Student: The target is a PepSY domain-containing protein from a Candidatus Woesearchaeota archaeon: MDLKPALKKLESDSSFKEWHSQNNSTYFSYAFKIPQEMGSNDWQIGFYNKQKDRITTFAIVGDNIDIRPEEEIFKKEDMKVNEIQLDKVKMTFDDAISKANEFQEKNYPKDKSIKTIVILQNIPDFGNIWNITLVTEAFNTLNMKIDASNGKVIEHKLSSVFSFKQD

The starting minibinder is: MKKKKLQLYVIRVSIRGLGGIEEKEEKYEFSADLTKKELLDLLIKLLVFFQRSFPISLDVTVKMHLVEVEEE

Here is the predicted structure of the unmutated complex.
Amino acid sequence: MDLKPALKKLESDSSFKEWHSQNNSTYFSYAFKIPQEMGSNDWQIGFYNKQKDRITTFAIVGDNIDIRPEEEIFKKEDMKVNEIQLDKVKMTFDDAISKANEFQEKNYPKDKSIKTIVILQNIPDFGNIWNITLVTEAFNTLNMKIDASNGKVIEHKLSSVFSFKQD
Amino acid sequence: MKKKKLQLYVIRVSIRGLGGIEEKEEKYEFSADLTKKELLDLLIKLLVFFQRSFPISLDVTVKMHLVEVEEE
């Protein structure tokens, strides 16, 4: 399921509507999904409460929506958590994955992905981004921050996971 | 053989958040013969867990250090 249909499903849910009416100062701050080849799983959609500095996550599981307990956000005390500006998100979830795979194939050809982790965020220095992490067969992670409006890879980092340290 | 070499993985997870970094370190002890696939599965599980738990982060990285020790 793409993000926009997932948001419509969430916004139509009676439990979400009731929660949001009691939490009307919260705003959409992230969406998280792990692509599955055959599954129907499953956006996690977060709403940030600025007064509490906490986030509430709604998980879409099949036809149901689960509310998770409020969680703290790991950030420096004065850092701002931005609302996602959907009107500036021009790339779909699938567009972002395609871009990440194209970038990996061109710039990191030995690092074929075995797992993809996708987050949509609005980060102060980056704006609205598709933040994509690939786990590769070479024991690397490849993180790419992709501008959600134009598909430009703003930042990329290959990190070696495995190292040997003798006792 | 009377003594076995025991493989100990020291795993460090770094979460790069807004303006800060948190590191967690765990020791993961096993007998020899853990396969490459099993290590990749562990890596995937750790990354998924921490990225789901810190979705506002800039990135999550994992470092694994292999240490060999003699079993008692």

Tutor: Every structure and outcome here is predicted, and none rests on measured binding.

Student: Take binder replacements Lys36Ala, Arg52Ile and Leu58Ile. On the target, Lys36 touches Phe139, Arg52 touches Phe32 and Gln44, and Leu58 touches Ile123, Asn131 and Lys145. Do they undermine the starting design, our template?

Tutor: Yes, predicted binding falls sharply. Target contacts with Phe139, Gln44 and Lys145 go from these positions, and the losses may add up.

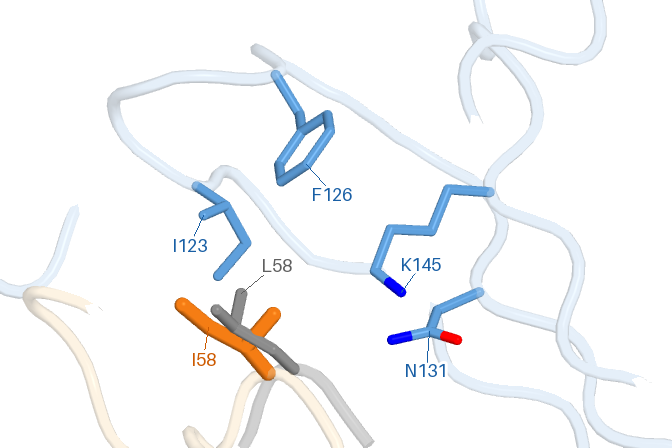
Leu58Ile near target Ile123, Asn131 and Lys145, with the old side chain gray, the new orange and target residues blue. Throughout, dashed lines are the polar contacts of just the one model drawn; the text counts only contacts that most of the models share.

Student: Is binding gained or reduced with Leu18Glu, Lys36Glu and Leu39Pro? Loop residue Leu18 meets target Met79 and Ile123; the others meet target Phe139.

Tutor: Greatly reduced, by prediction, with no reliable placement on the target. Proline may disrupt the binder's helix.

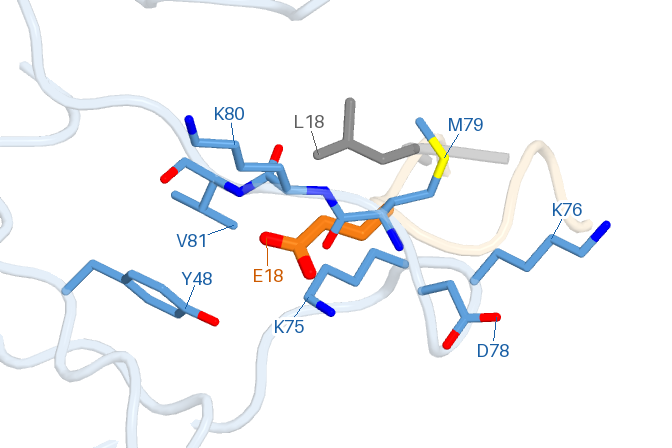
Leu18Glu overlaid on the template's pose, near target Lys76 and Met79.

Student: Predict the consequence of Tyr9Phe, Leu43Ala and Ile44Asp. The originals touch target Phe162, Val161 and Ile114 respectively, and both helix residues touch Val135.

Tutor: Probably far weaker engagement, and the binding position is again uncertain. Shrinking one helix side chain and charging another plausibly spoils hydrophobic packing.

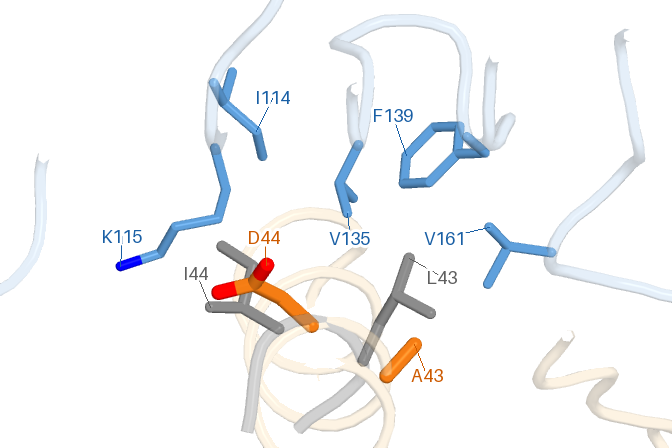
Ile44Asp and Leu43Ala near target Ile114, Val135 and Val161.

Student: Are Arg16Lys, Thr61Ala and Met64Leu likely to make it stickier? Arg16 forms a salt bridge with target Glu155, Thr61 touches Ser159, and Met64 lies along Val161 to Ser163.

Tutor: No, likely much less sticky. Leu64 keeps the backbone pairing, but the salt bridge and Ser159 contact vanish. Lysine may lack arginine's reach.

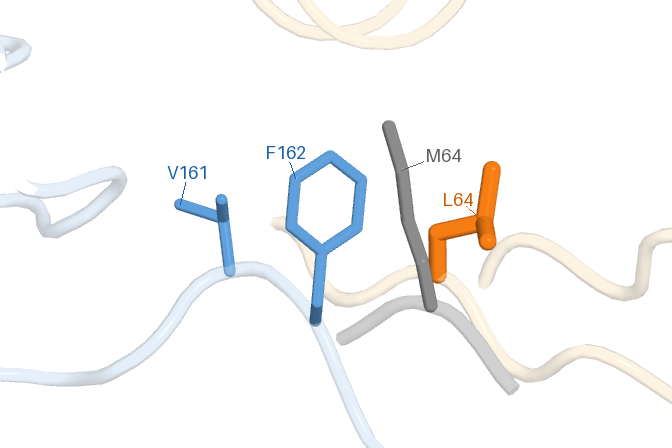
Met64Leu beside target Val161 and Phe162.

Student: Would Leu40Glu, Pro55Val and Leu58His hurt its grip? Leu40 rests on target Ile114 and Phe139, Pro55 on Tyr30, and Leu58 on Ile123.

Tutor: Yes, the expected grip is far weaker. Those contacts survive, but Glu40 puts charge against hydrophobic side chains, a possible cost.

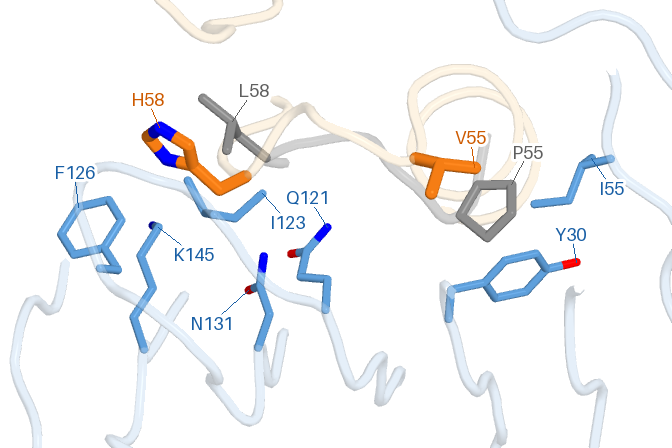
Leu58His and Pro55Val near target Tyr30, Ile55 and Ile123.

Student: Do Ile44Glu, Phe54Tyr and Ile56Val undermine the template? Ile44 touches target Ile114, Lys115 and Val135; Phe54 touches Phe74; Ile56 nestles among Ser29, Tyr30, Ile55, Ile73 and Val81.

Tutor: Yes, severely, in the prediction. Glu44 gains a salt bridge to target Lys115 but leaves Ile114 and Val135, while Val56 retains only Val81. Lost packing seems to outweigh the charge pair.

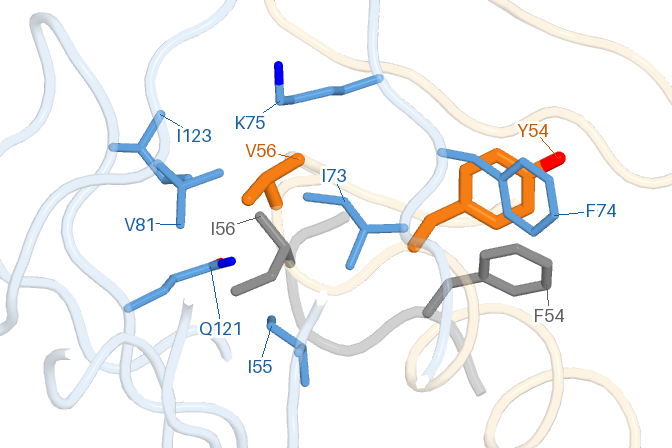
Ile56Val and Phe54Tyr near target Ile73, Phe74 and Val81.

Student: Is binding gained or reduced with Glu22Ile, Leu43Ile and Ile56Asn? Glu22 touches target Phe74, Leu43 touches Val135 and Val161, and Ile56 fills that same pocket.

Tutor: Reduced, as modelled. Ile43 loses target Val135, and Asn56 bonds to the Lys80 backbone but leaves Tyr30 and Ile73, perhaps underfilling the pocket.

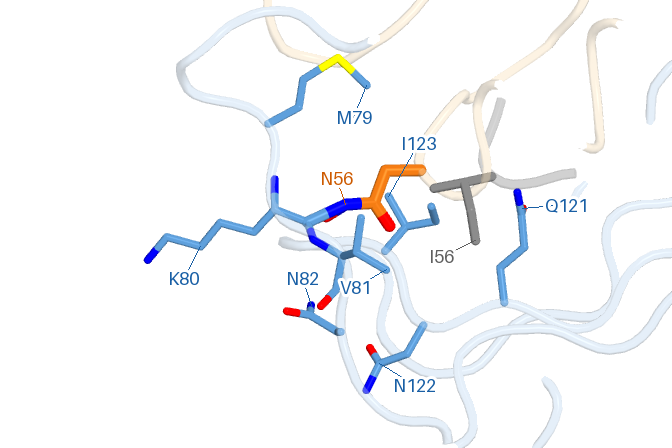
Ile56Asn near target Lys80, Val81 and Ile123.

Student: Predict the consequence of Gly17Gln, Ile56His and Val62Leu. Gly17 grazes target Phe74, Ile56 sits against Tyr30, and Val62 grazes Val161.

Tutor: Probably stronger engagement, so this becomes the template. Gln17 hydrogen-bonds to the target backbone at Phe74 and Lys76, His56 bonds to Ser29 while keeping most pocket contacts, and Leu62 reaches Val161. Any could contribute.

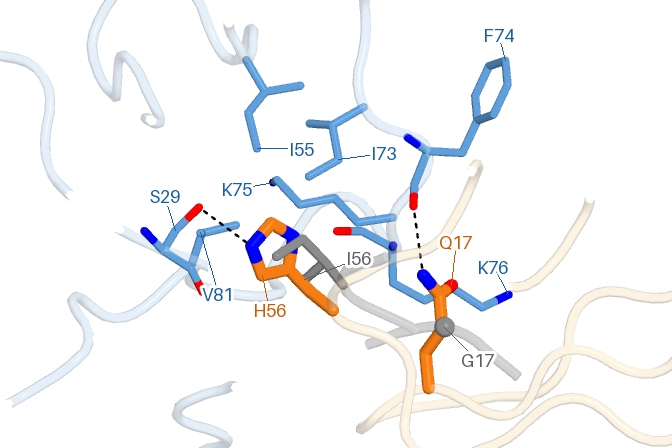
Ile56His and Gly17Gln near target Ser29, Phe74 and Lys76.

Student: Are Leu62Ser, His65Asp and Val67Asn likely to make it stickier? Leu62 touches target Val161, His65 pairs with the Ser163 backbone, and Val67 brushes Asp167.

Tutor: No, likely far less sticky. Asp65 still bonds to target Ser163, but its backbone pairing goes, as does Ser62's packing. This strand probably loosens.

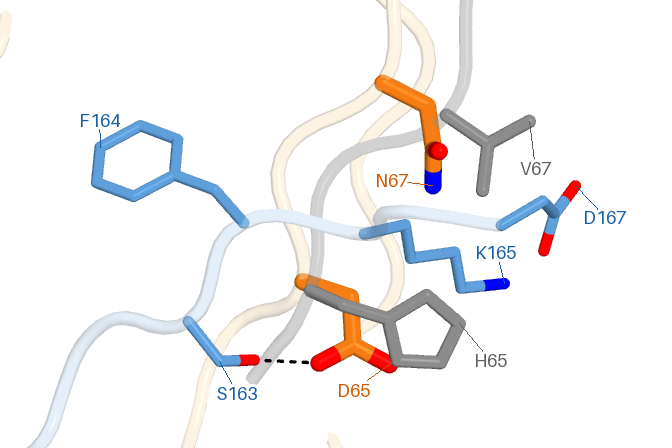
His65Asp and Val67Asn near target Ser163, Lys165 and Asp167.

Student: Would Gly19Ala, Leu40Met and Leu62Met hurt its grip? Gly19 grazes target Lys76, Leu40 touches Ile114 and Phe139, and Leu62 touches Val161.

Tutor: No, predicted binding holds steady, and the template stays. Met40 keeps leucine's partners; Ala19's firmer contact may offset Met62's looser one.

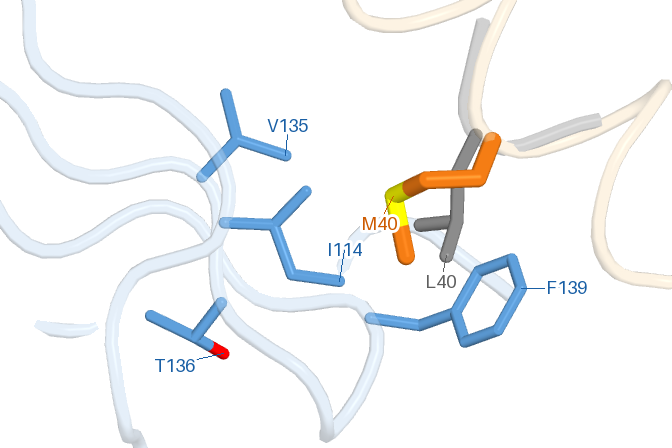
Leu40Met near target Ile114 and Phe139.

Student: Do Leu40Phe, Leu66Glu and Glu68Ala undermine the template? Leu40 sits on target Ile114 and Phe139, Leu66 on Phe164, and Glu68 has no steady partner.

Tutor: Yes, predicted binding drops. Phe40 adds target Val135, but Glu66 leaves Phe164 and nearby strand contacts fade. Glutamate may suit that strand poorly.

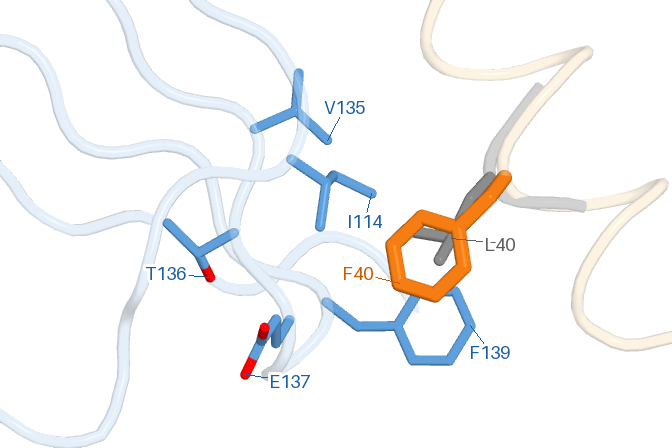
Leu40Phe near target Ile114, Val135 and Phe139.

Student: Is binding gained or reduced with Gly20Tyr, Val48Ile and Met64Val? Gly20 brushes target Lys76, Val48 touches Ile34 and Ile117, and Met64 pairs with the Val161 and Ser163 backbone.

Tutor: Reduced, by prediction. Tyr20 leans on target Lys76 and Ile48 keeps its partners, but Val64 loses the Ser163 bond, possibly fraying the pairing.

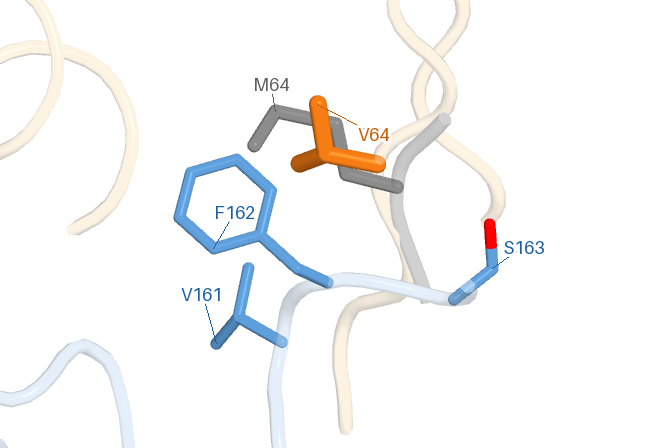
Met64Val beside target Val161, Phe162 and Ser163.

Student: Predict the consequence of Leu40Met, Leu62Gly and Leu66Tyr. These leucines touch target Phe139, Val161 and Phe164 respectively.

Tutor: Probably weaker engagement. Met40 gains contacts, but Tyr66 has none, the binder shifts, and its Arg16 loses target Glu155. Flexible glycine may let the strand slip.

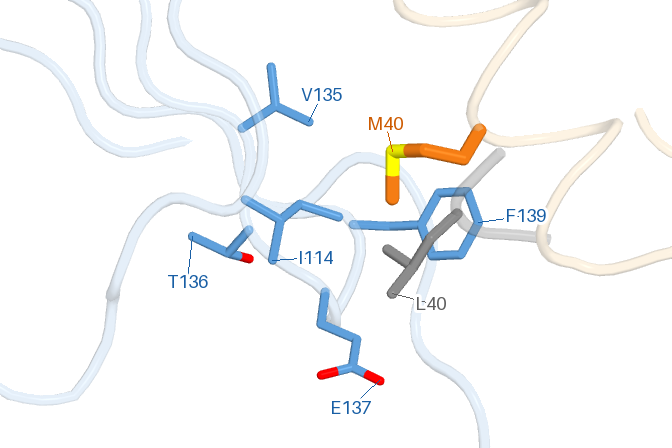
Leu40Met near target Val135, Glu137 and Phe139.

Student: Are Leu39Ala, Lys63Ala and Val67Gly likely to make it stickier? Leu39 touches target Phe139, Lys63 bonds to the Ser160 backbone, and Val67 grazes Asp167.

Tutor: No, likely much less sticky. Ala39 trades target Phe139 for Phe162, and Ala63 loses the bond. Trimming probably weakens both helix and strand contacts.

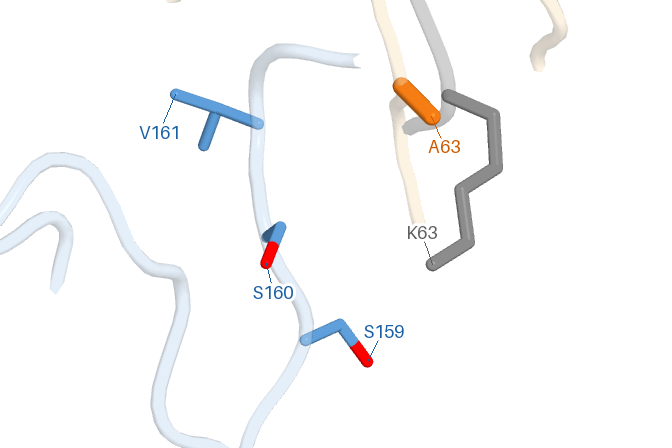
Lys63Ala near target Ser159, Ser160 and Val161.

Student: Would Arg16Lys, Leu39Phe and Asp59His hurt its grip? Arg16 pairs with target Glu155, Leu39 touches Phe139, and Asp59 pairs with Lys145 and Lys157.

Tutor: Yes, the modelled grip weakens greatly. Those salt bridges disappear, and Phe39 moves to target Phe162. Charge matching probably matters here.

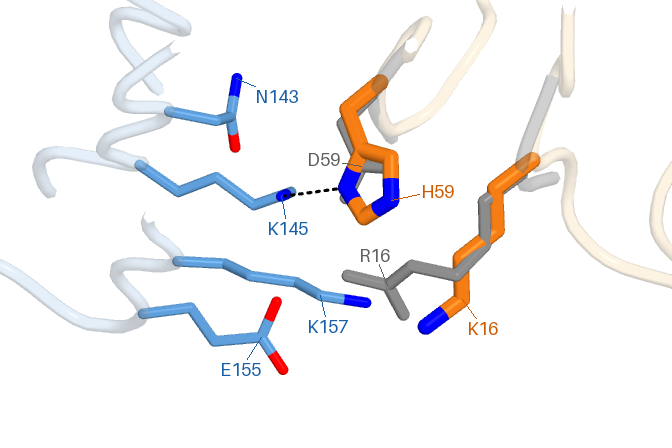
Asp59His and Arg16Lys near target Lys145, Glu155 and Lys157.

Student: Do Lys36Pro, Phe54Met and Leu62Phe undermine the template? Lys36 meets target Glu137 and Phe139, Phe54 meets Phe74, and Leu62 meets Val161.

Tutor: Yes, the predicted loss is large. Met54 keeps its partner, but Pro36 loses both and Phe62 only skims the target. The helix may seat less well.

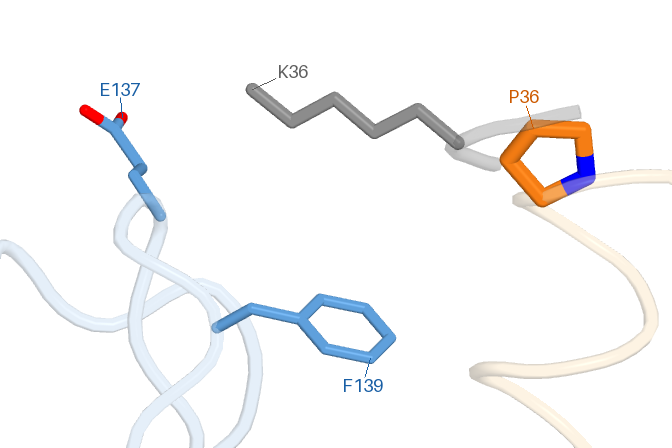
Lys36Pro near target Glu137 and Phe139.

Student: Is binding gained or reduced with Leu47Gln, His56Leu and Leu58Glu? Leu47 touches target Ile117, His56 bonds to Ser29, and Leu58 touches Ile123, Phe126 and Lys145.

Tutor: Neither; predicted binding is about unchanged, so the template stays. Gln47 adds target Val135 and Leu56 fills the pocket, yet Glu58 loses all steady contact. The contacts don't explain that tolerance.

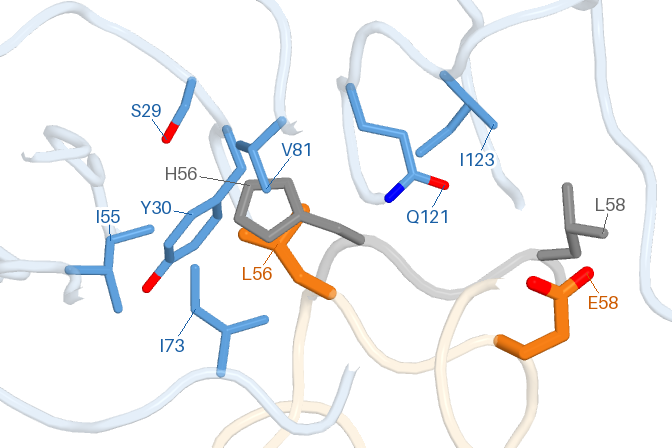
His56Leu and Leu58Glu near target Tyr30, Ile73 and Ile123.

Student: Predict the consequence of Leu40Phe, Gln51Leu and Leu66Val. Leu40 touches target Ile114 and Phe139, Gln51 touches Ile117 and bonds to Thr133, and Leu66 touches Phe164.

Tutor: Probably stronger engagement, making this the template. Phe40 adds target Val135 and Glu137, and Leu51 adds Ile119, though Val66 loses contact. Broader hydrophobic packing may be the reason, but Phe40 also appeared in a weaker design, so its companions matter.

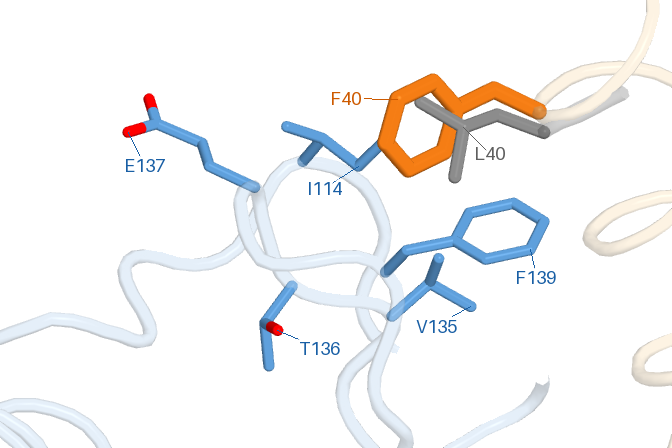
Leu40Phe near target Ile114, Val135, Glu137 and Phe139.

Student: Are Leu18Val, Phe40Tyr and Leu47Tyr likely to make it stickier? Leu18 touches target Ile123 and Pro124, Phe40 covers Ile114, Val135 and Phe139, and Leu47 touches Ile117 and Thr133.

Tutor: No, likely less sticky. Both tyrosines gain hydrogen bonds, but Tyr47 leaves its old partners and Val18 scarcely reaches the target. The bonds apparently don't repay the lost packing.

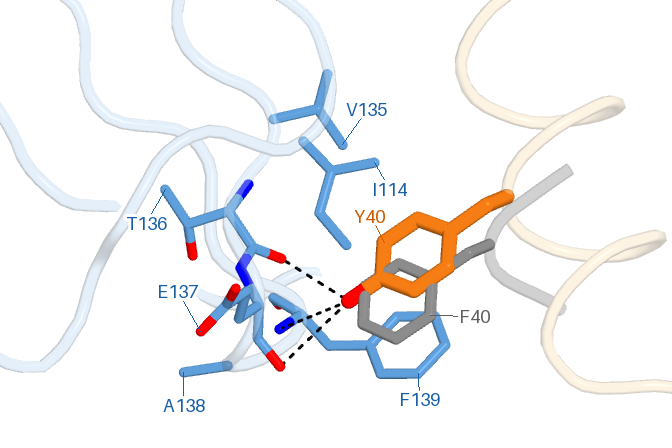
Phe40Tyr near target Thr136, Glu137 and Phe139.

Student: Which design comes out best?

Tutor: The one carrying Gly17Gln, Leu40Phe, Gln51Leu, Ile56His, Val62Leu and Leu66Val: MKKKKLQLYVIRVSIRQLGGIEEKEEKYEFSADLTKKELFDLLIKLLVFFLRSFPHSLDVTLKMHVVEVEEE

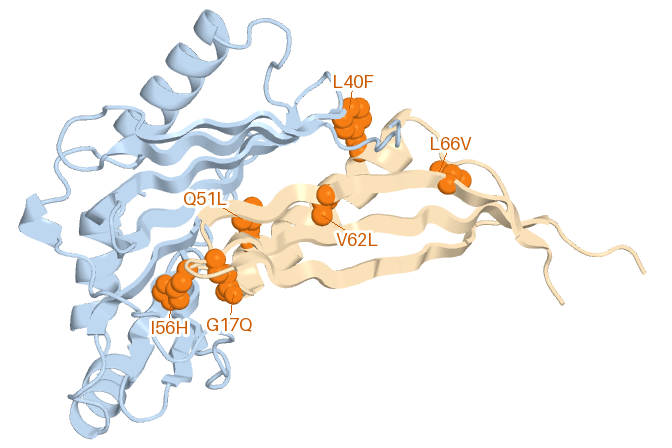
The final complex, with the target pale blue, the binder pale orange and side chains differing from the start as orange spheres.

Student: What does this target want from a binder?

Tutor: The predictions favor a hydrophobic helix face, with binder Leu39, Phe40, Leu43, Ile44, Val48 and Leu51 covering the target's sheet around Ile117, Val135 and Phe139. Binder position 56 suits histidine or a large aliphatic residue against target Tyr30 and Ile73, and Gln17 can reach the target backbone at Phe74.

They also favor keeping binder Arg16 and Asp59 opposite target Glu155, Lys145 and Lys157, and binder Lys63 and Met64 along the target strand at Ser160 and Val161. They disfavor acids at binder positions 40 and 44, proline in the helix, and trimming packed side chains. Since replacements always come in groups, each single preference remains an inference.